Nanobody variants against Rhizobium rhizogenes dUTPase

The target is deoxyuridine 5'-triphosphate nucleotidohydrolase from Rhizobium rhizogenes, an enzyme that hydrolyses dUTP to dUMP. Its site for this nanobody (VHH) spans strands and loops, mixing hydrophobic and charged side chains.

Target sequence: MTIHTDTRPTLNLIRLAHGRGLDLPAYETKGAAGMDLRAAIEDGTTLTLAPGKRALVPSGFIFEIPEGFEAQIRPRSGLAFKNGITCLNSPGTVDSDYRGEVKVLLINHGDEPFEITRGMRIAQVVIAPVTQVRVAEITEVSDTARGAGGFGSTGV

Starting nanobody: EVQLVESGGGVVQPGRSLRLSCAASGFTFSEATMHWVRQAPGKGLEWIGNIYDFGITIYNPSLKSLVTISRDDSTNTLYLQMNSLRAEDTAIYYCAREALYRGDDNPSLFDYWGKGTLVTVSS

Computed backbone of the complex, before any changes:
Amino acid sequence: MTIHTDTRPTLNLIRLAHGRGLDLPAYETKGAAGMDLRAAIEDGTTLTLAPGKRALVPSGFIFEIPEGFEAQIRPRSGLAFKNGITCLNSPGTVDSDYRGEVKVLLINHGDEPFEITRGMRIAQVVIAPVTQVRVAEITEVSDTARGAGGFGSTGV
Amino acid sequence: EVQLVESGGGVVQPGRSLRLSCAASGFTFSEATMHWVRQAPGKGLEWIGNIYDFGITIYNPSLKSLVTISRDDSTNTLYLQMNSLRAEDTAIYYCAREALYRGDDNPSLFDYWGKGTLVTVSS
Repeated sequence: MTIHTDTRPTLNLIRLAHGRGLDLPAYETKGAAGMDLRAAIEDGTTLTLAPGKRALVPSGFIFEIPEGFEAQIRPRSGLAFKNGITCLNSPGTVDSDYRGEVKVLLINHGDEPFEITRGMRIAQVVIAPVTQVRVAEITEVSDTARGAGGFGSTGV
Repeated sequence: EVQLVESGGGVVQPGRSLRLSCAASGFTFSEATMHWVRQAPGKGLEWIGNIYDFGITIYNPSLKSLVTISRDDSTNTLYLQMNSLRAEDTAIYYCAREALYRGDDNPSLFDYWGKGTLVTVSS
């Protein structure tokens, strides 16, 4: 028998009152990179997101993100393809010291109004490690073959 | 009808403490996220902090050591405790309810405001 140690960091969640009855975010498959976030608007309410308009939609949870990580709020591919619904600030960074409710900034890039109801899966969240750097100001950069040619202006 | 009524303002000397109250009605107070905001004369709105249901609070970092927000869901009352008051704390203090969502048709973070209570810190 092989013993496998789970070394994954823990994401602690606090459920807010308007999140009662919603499933916790969870990975739906072994290989899933993200977990779905659901709309925590009032039951019986429909939020209509007209073409070109945006809304900030509550998730019903506060995330306690472990130090060294961020949460990234990303669009669901199905909503993006079928309805043109995306996250305006994707990927929306949630810092590990943020203690407010996680909210989803949706925008409708589609041609039709989009209706959001309670419990609808409106985004996904990816927990990712972060690197903080020490910043140093310098007056010269090292030479590279690429130089300043990042936008298709190749050296040869 | 949603109503928010602040009380407890008045004239107070520097260095003193003051507790403001906000009486809420017309909605399920225990499920709402509530805020305190202030506006000094001739200045913009300054966010003080919020309190979620179940009592978790987030404060403006510049005010965190000076204020405490609390709620009593049995009396539908929101409180702001302020300590070591200074002349710069002179302002109209508002309680506000956080809108459940924000969109182009409801762009404000807050959907209902109280009328405010004036606090004057003066010798």

All structures here are computer models, and every effect on binding is predicted from them rather than measured. Residues are numbered sequentially along each chain, not by an antibody scheme.

1. The substitution is Y to N at position 52, in CDR2, where the tyrosine rests against target L16, I62, G100 and E101 and hydrogen-bonds to the E101 backbone. The prediction flags it as probably far looser than the start. No reliable bound arrangement emerges. Asparagine is likely too short to fill the ring's space or reach that backbone.

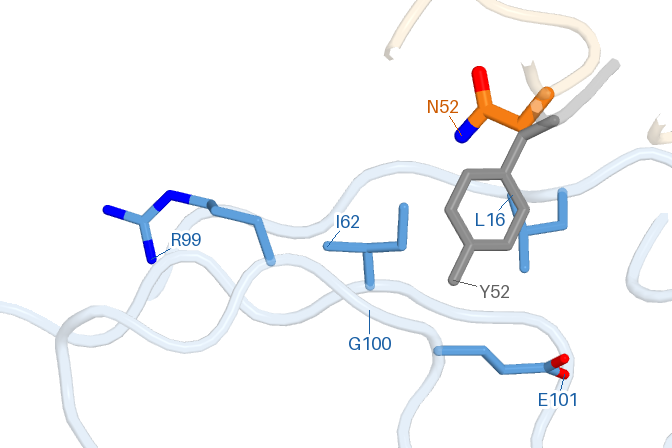
Y to N at position 52, with the old side chain in gray, the new one in orange, and target L16, I62, R99, G100 and E101 in blue. Throughout, dashed lines are the polar contacts of just the one model drawn; the text follows the consensus of the predictions, so the two can differ.

2. D to F at position 53 replaces a CDR2 aspartate that touches target L16 and A17 and hydrogen-bonds to the A17 backbone. Swapping in phenylalanine is predicted to leave a much weaker binder than the start. Its placement is uncertain, but the ring cannot make that hydrogen bond and may crowd the target loop.

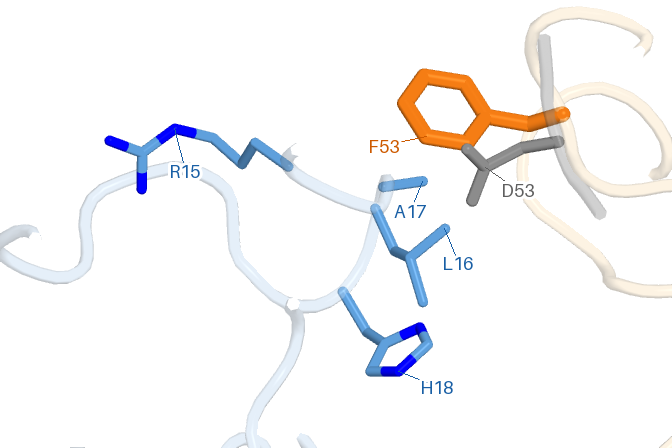
D to F at position 53, beside target R15, L16, A17 and H18.

3. D to V at position 53 changes the same aspartate, next to target L16 and A17. Carrying valine, the modelled complex appears far less stable than the start. The model settles on no clear geometry. Since valine is fairly small, lost polarity or branching near the backbone may matter as well as bulk.

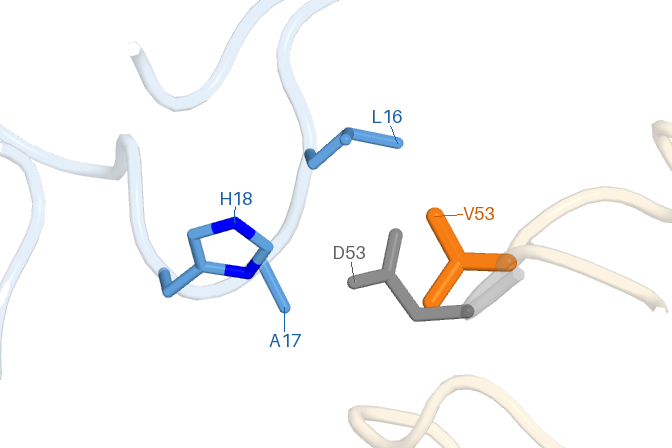
D to V at position 53, beside target L16, A17 and H18.

4. L to Y at position 100 alters a CDR3 leucine nestled among target H18, I41, E42 and P58. With tyrosine, the nanobody is expected to bind far less avidly than the start. The new contacts cannot be assigned reliably. A space that suits leucine may be too tight for a longer, rigid ring.

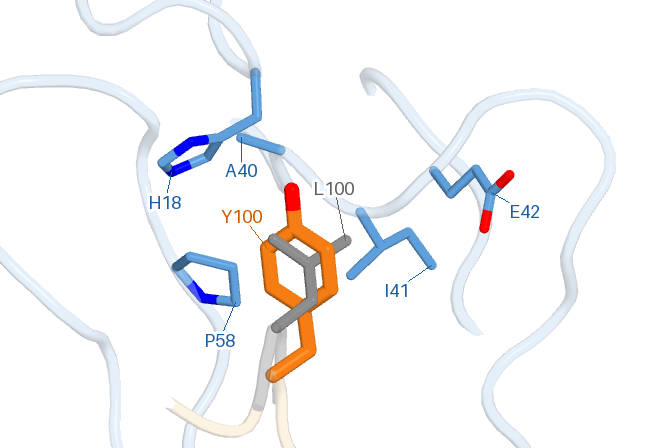
L to Y at position 100, among target H18, A40, I41, E42 and P58.

5. R to E at position 102 reverses the charge of a CDR3 residue that lies against target L56 and shares a backbone-to-backbone hydrogen bond with it. This variant is flagged in the prediction as probably looser than the start. Its binding geometry is unresolved. Glutamate could in principle keep the backbone bond, so the loss more likely reflects side-chain packing or charge.

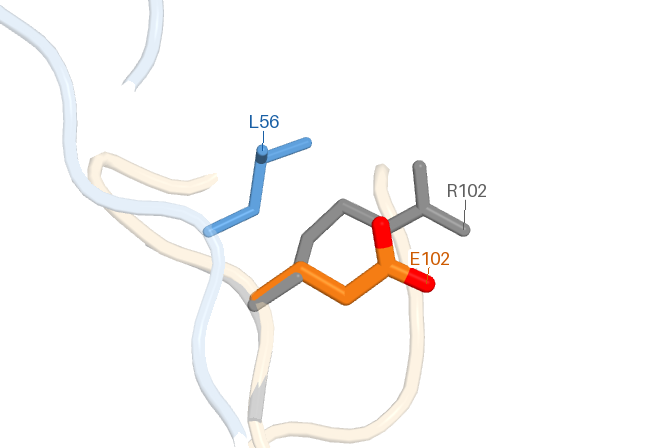
R to E at position 102, next to target L56.

6. I to Y at position 58 replaces a CDR2 isoleucine that leans on target R99. Swapping in tyrosine is predicted to weaken binding relative to the start. No dependable arrangement is found, and the ring may simply be too large to sit beside that arginine.

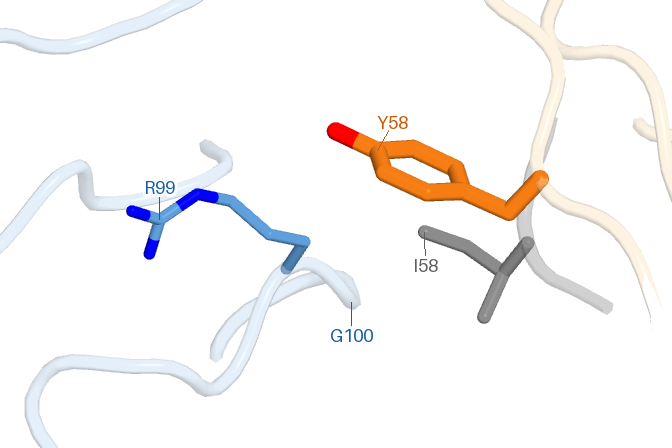
I to Y at position 58, near target R99 and G100.

7. Y to Q at position 52 returns to the tyrosine that contacts target L16, I62, G100 and E101. Carrying glutamine, the computed complex appears much less stable than the start. The binder cannot be placed with confidence. Together with round 1, this suggests that an amide of either length is a poor substitute for the broad aromatic surface.

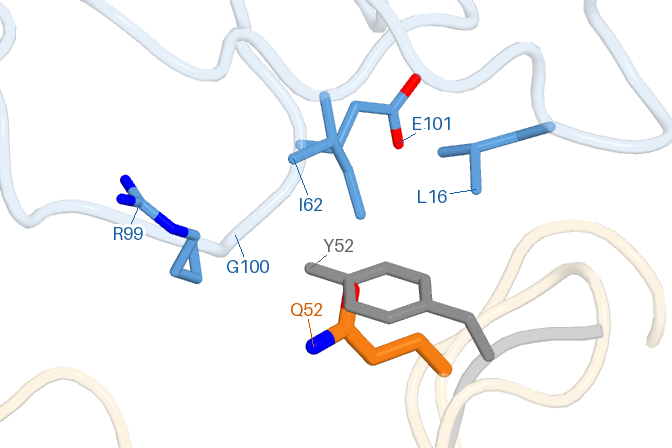
Y to Q at position 52, among target L16, I62, R99, G100 and E101.

8. E to D at position 31 shortens a CDR1 glutamate that touches target A17. With aspartate, the prediction is that the nanobody may well bind just as before, so the start remains the best design so far. Binder D31 keeps the A17 contact and forms a salt bridge with target R20. That pairing brings no evident gain, perhaps because water competes for both charges.

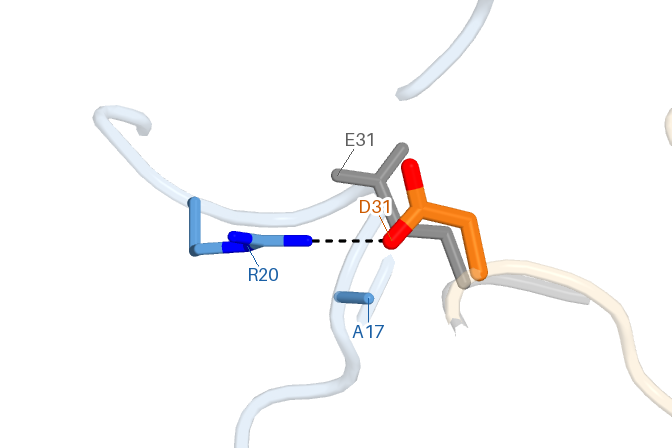
E to D at position 31, near target A17 and R20.

9. E to W at position 31 puts a large aromatic in place of the glutamate beside target A17. The prediction marks it as probably looser than the start. Its contacts remain uncertain. Tryptophan may be too bulky here, and it removes a negative charge near target R20.

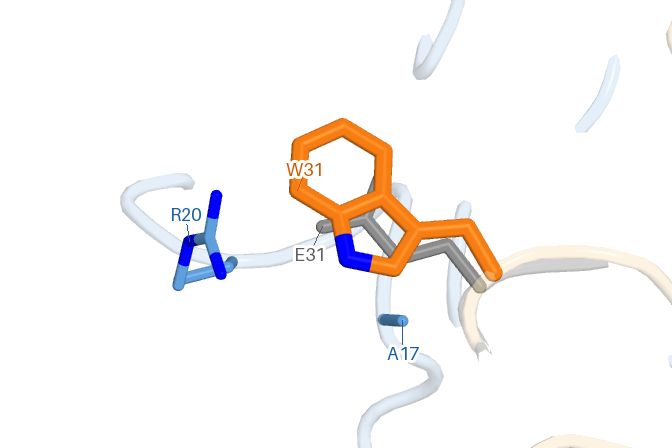
E to W at position 31, near target A17 and R20.

10. D to S at position 53 replaces the aspartate that touches target L16 and A17 and bonds to the A17 backbone. Swapping in serine is predicted to give a far stronger binder, which becomes the best design so far. Binder S53 keeps the hydrogen bond and contact with A17 but leaves L16, while binder F54 now also reaches A17. Set against rounds 2 and 3, the position seems to favor a small polar group, and serine probably avoids the cost of partly burying a charge.

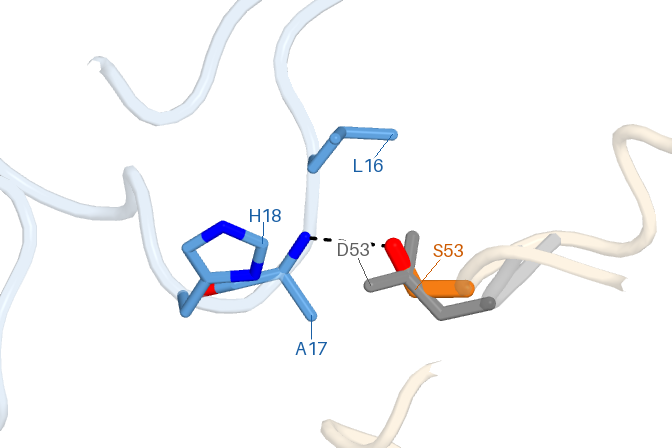
D to S at position 53, beside target L16, A17 and H18.

11. I to W at position 56, made on the S53 design, enlarges a CDR2 residue seated against target I14 and I62. Carrying tryptophan, the modelled complex appears far less stable than the best design so far. No trustworthy structure results. The patch is hydrophobic, but it likely lacks room for an indole ring.

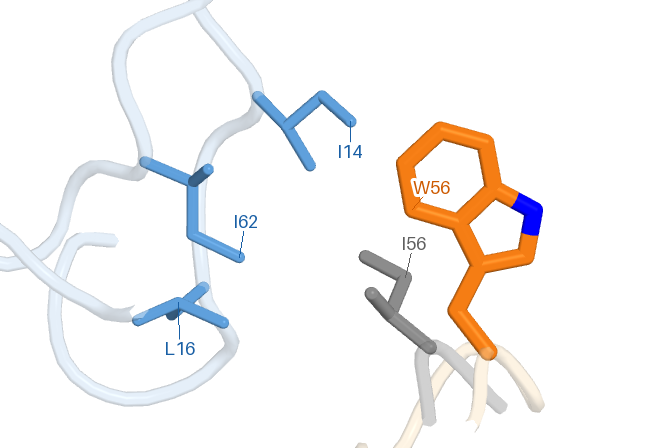
I to W at position 56, facing target I14, L16 and I62.

12. D to L at position 104 changes a CDR3 aspartate lying against target K53. With leucine, the nanobody is expected to bind less avidly than the best design so far. Leucine still touches K53, so contact alone seems insufficient. An acid probably better complements the positive charge of target K53 and R54.

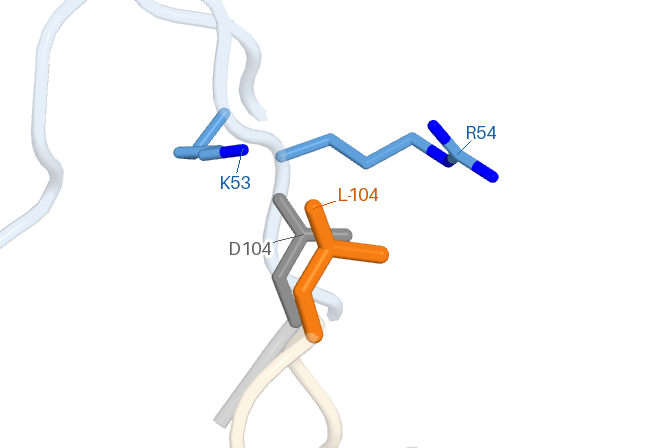
D to L at position 104, beside target K53 and R54.

13. D to G at position 104 removes the side chain that meets target K53. The prediction flags glycine as probably looser than the best design so far. It loses K53 and only grazes target R54. Both replacements at this position discard the carboxylate, which points to that group as the useful feature.

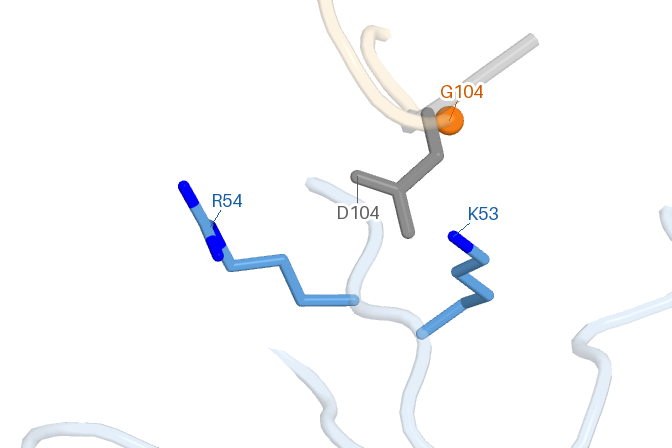
D to G at position 104, beside target K53 and R54.

14. I to N at position 58 exchanges the isoleucine resting on target R99 for an amide of similar size. Swapping in asparagine is predicted to strengthen binding, and it joins S53 in the best design so far. Binder N58 hydrogen-bonds to the R99 backbone in this model. A compact polar residue may suit this loop better than either isoleucine or the larger tyrosine.

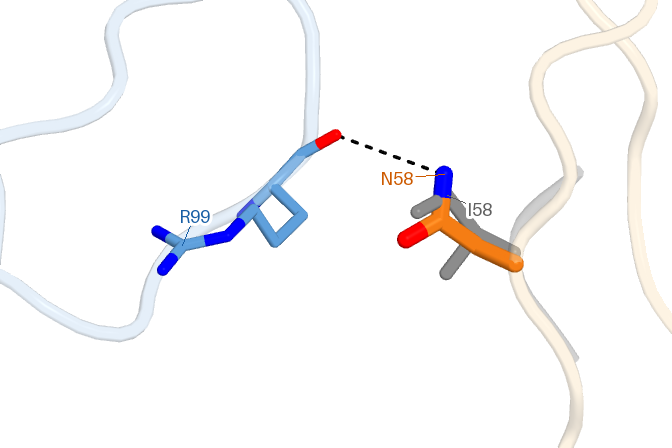
I to N at position 58, next to target R99.

15. I to V at position 56 trims one carbon from the side chain touching target I14 and I62. Carrying valine, the computed complex appears about as stable as the best design so far, and isoleucine stays. Valine reaches the same target residues, suggesting that the patch accepts a slightly smaller aliphatic group much more readily than a large aromatic one.

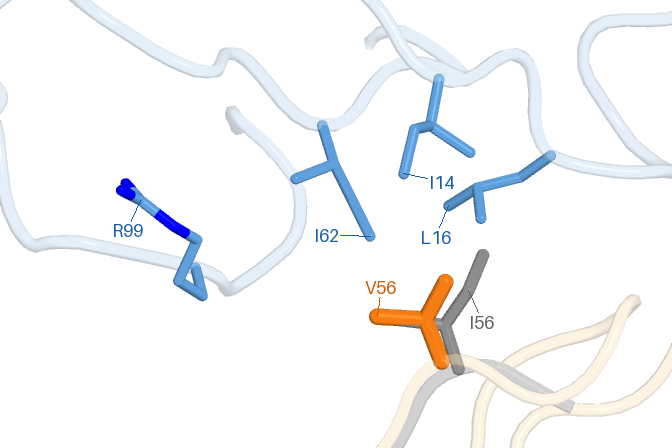
I to V at position 56, with target I14, L16, I62 and R99.

16. E to D at position 31 is now made alongside S53 and N58, a design in which the glutamate touches target A17 and forms a salt bridge with target R20. With aspartate, the nanobody is predicted to bind much as before, and glutamate is kept. Aspartate preserves both interactions, so the two acids look interchangeable here.

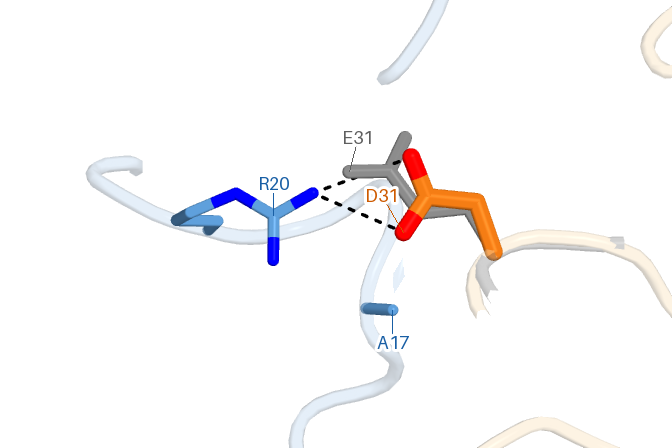
E to D at position 31, with target A17 and R20.

17. G to T at position 103 adds a side chain to a CDR3 glycine that only brushes target R54 and A55. The prediction flags threonine as probably tighter than the best design so far, and it is carried forward. Binder T103 itself makes only glancing contact with target L47, R54 and A55. However, binder Y101 now meets target I41, and binder D104 gains hydrogen bonding to the target R54 backbone, including through its own main chain. Threonine may act indirectly, restraining the loop in a shape that seats its neighbours better.

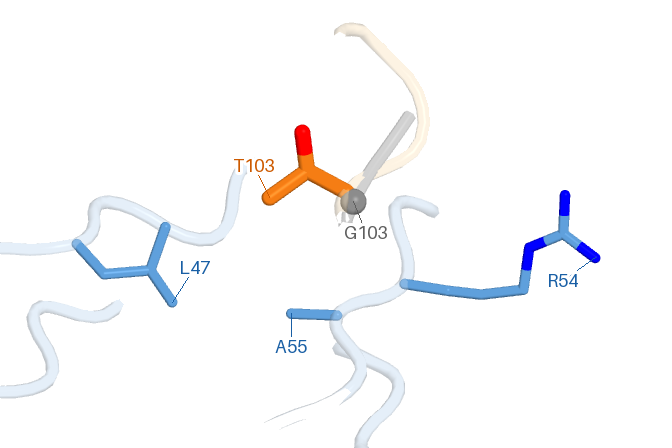
G to T at position 103, near target L47, R54 and A55.

18. F to Y at position 54 adds a hydroxyl to the CDR2 ring lying on target L16 and A17. Swapping in tyrosine is predicted to leave a binder about as good as the best design so far, and phenylalanine stays. The ring keeps the same partners, and the hydroxyl appears to add nothing.

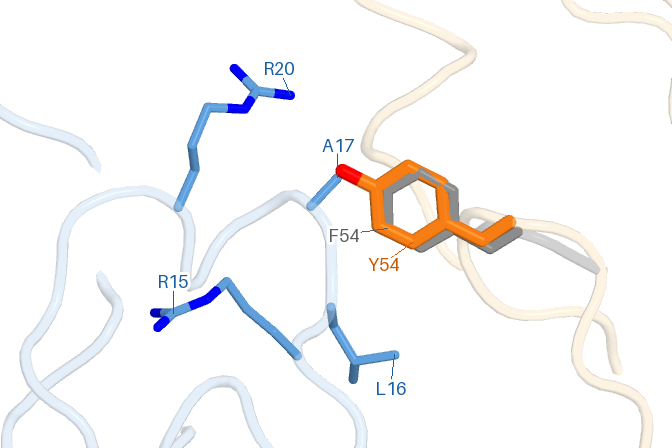
F to Y at position 54, beside target R15, L16, A17 and R20.

The best design overall combines D to S at position 53, I to N at position 58 and G to T at position 103. It is predicted to bind far better than the start, and its interface is modelled with confidence.

Final nanobody: EVQLVESGGGVVQPGRSLRLSCAASGFTFSEATMHWVRQAPGKGLEWIGNIYSFGITNYNPSLKSLVTISRDDSTNTLYLQMNSLRAEDTAIYYCAREALYRTDDNPSLFDYWGKGTLVTVSS

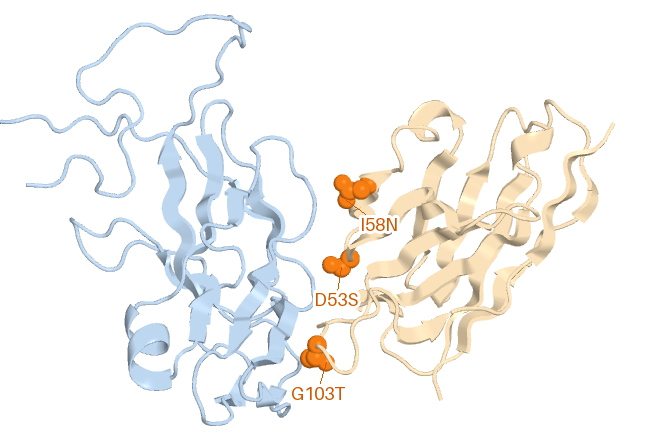
The whole final complex, with the target in pale blue, the binder in pale orange and the side chains that differ from the start as orange spheres.

The predictions favor a binder that covers the target's I14, L16 and I62 patch with CDR2, using tyrosine at 52, phenylalanine or tyrosine at 54, and isoleucine or valine at 56. Beside these they favor small, neutral, polar residues: serine at 53, bonded to the target A17 backbone, and asparagine at 58. The bond from binder N58 to target R99 is absent from the final model, so the reason for that preference is less secure. In CDR1, either acid at 31 can pair with target R20.

In CDR3, the predictions favor leucine at 100, arginine over glutamate at 102, threonine over glycine at 103, and aspartate at 104, which forms a salt bridge with target R54 in the final model. Binder positions 102 and 104 also pair with the backbone of target L56 and R54. Binder Y101 contacts target I41 and L47, and binder E98 pairs with target K103 while close to the like charge of target E101, but neither position is varied here.

The changes to avoid, by these predictions, are large aromatics at 31, 53, 56, 58 and 100, valine at 53, an amide in place of the ring at 52, charge reversal at 102, and loss of the acid at 104.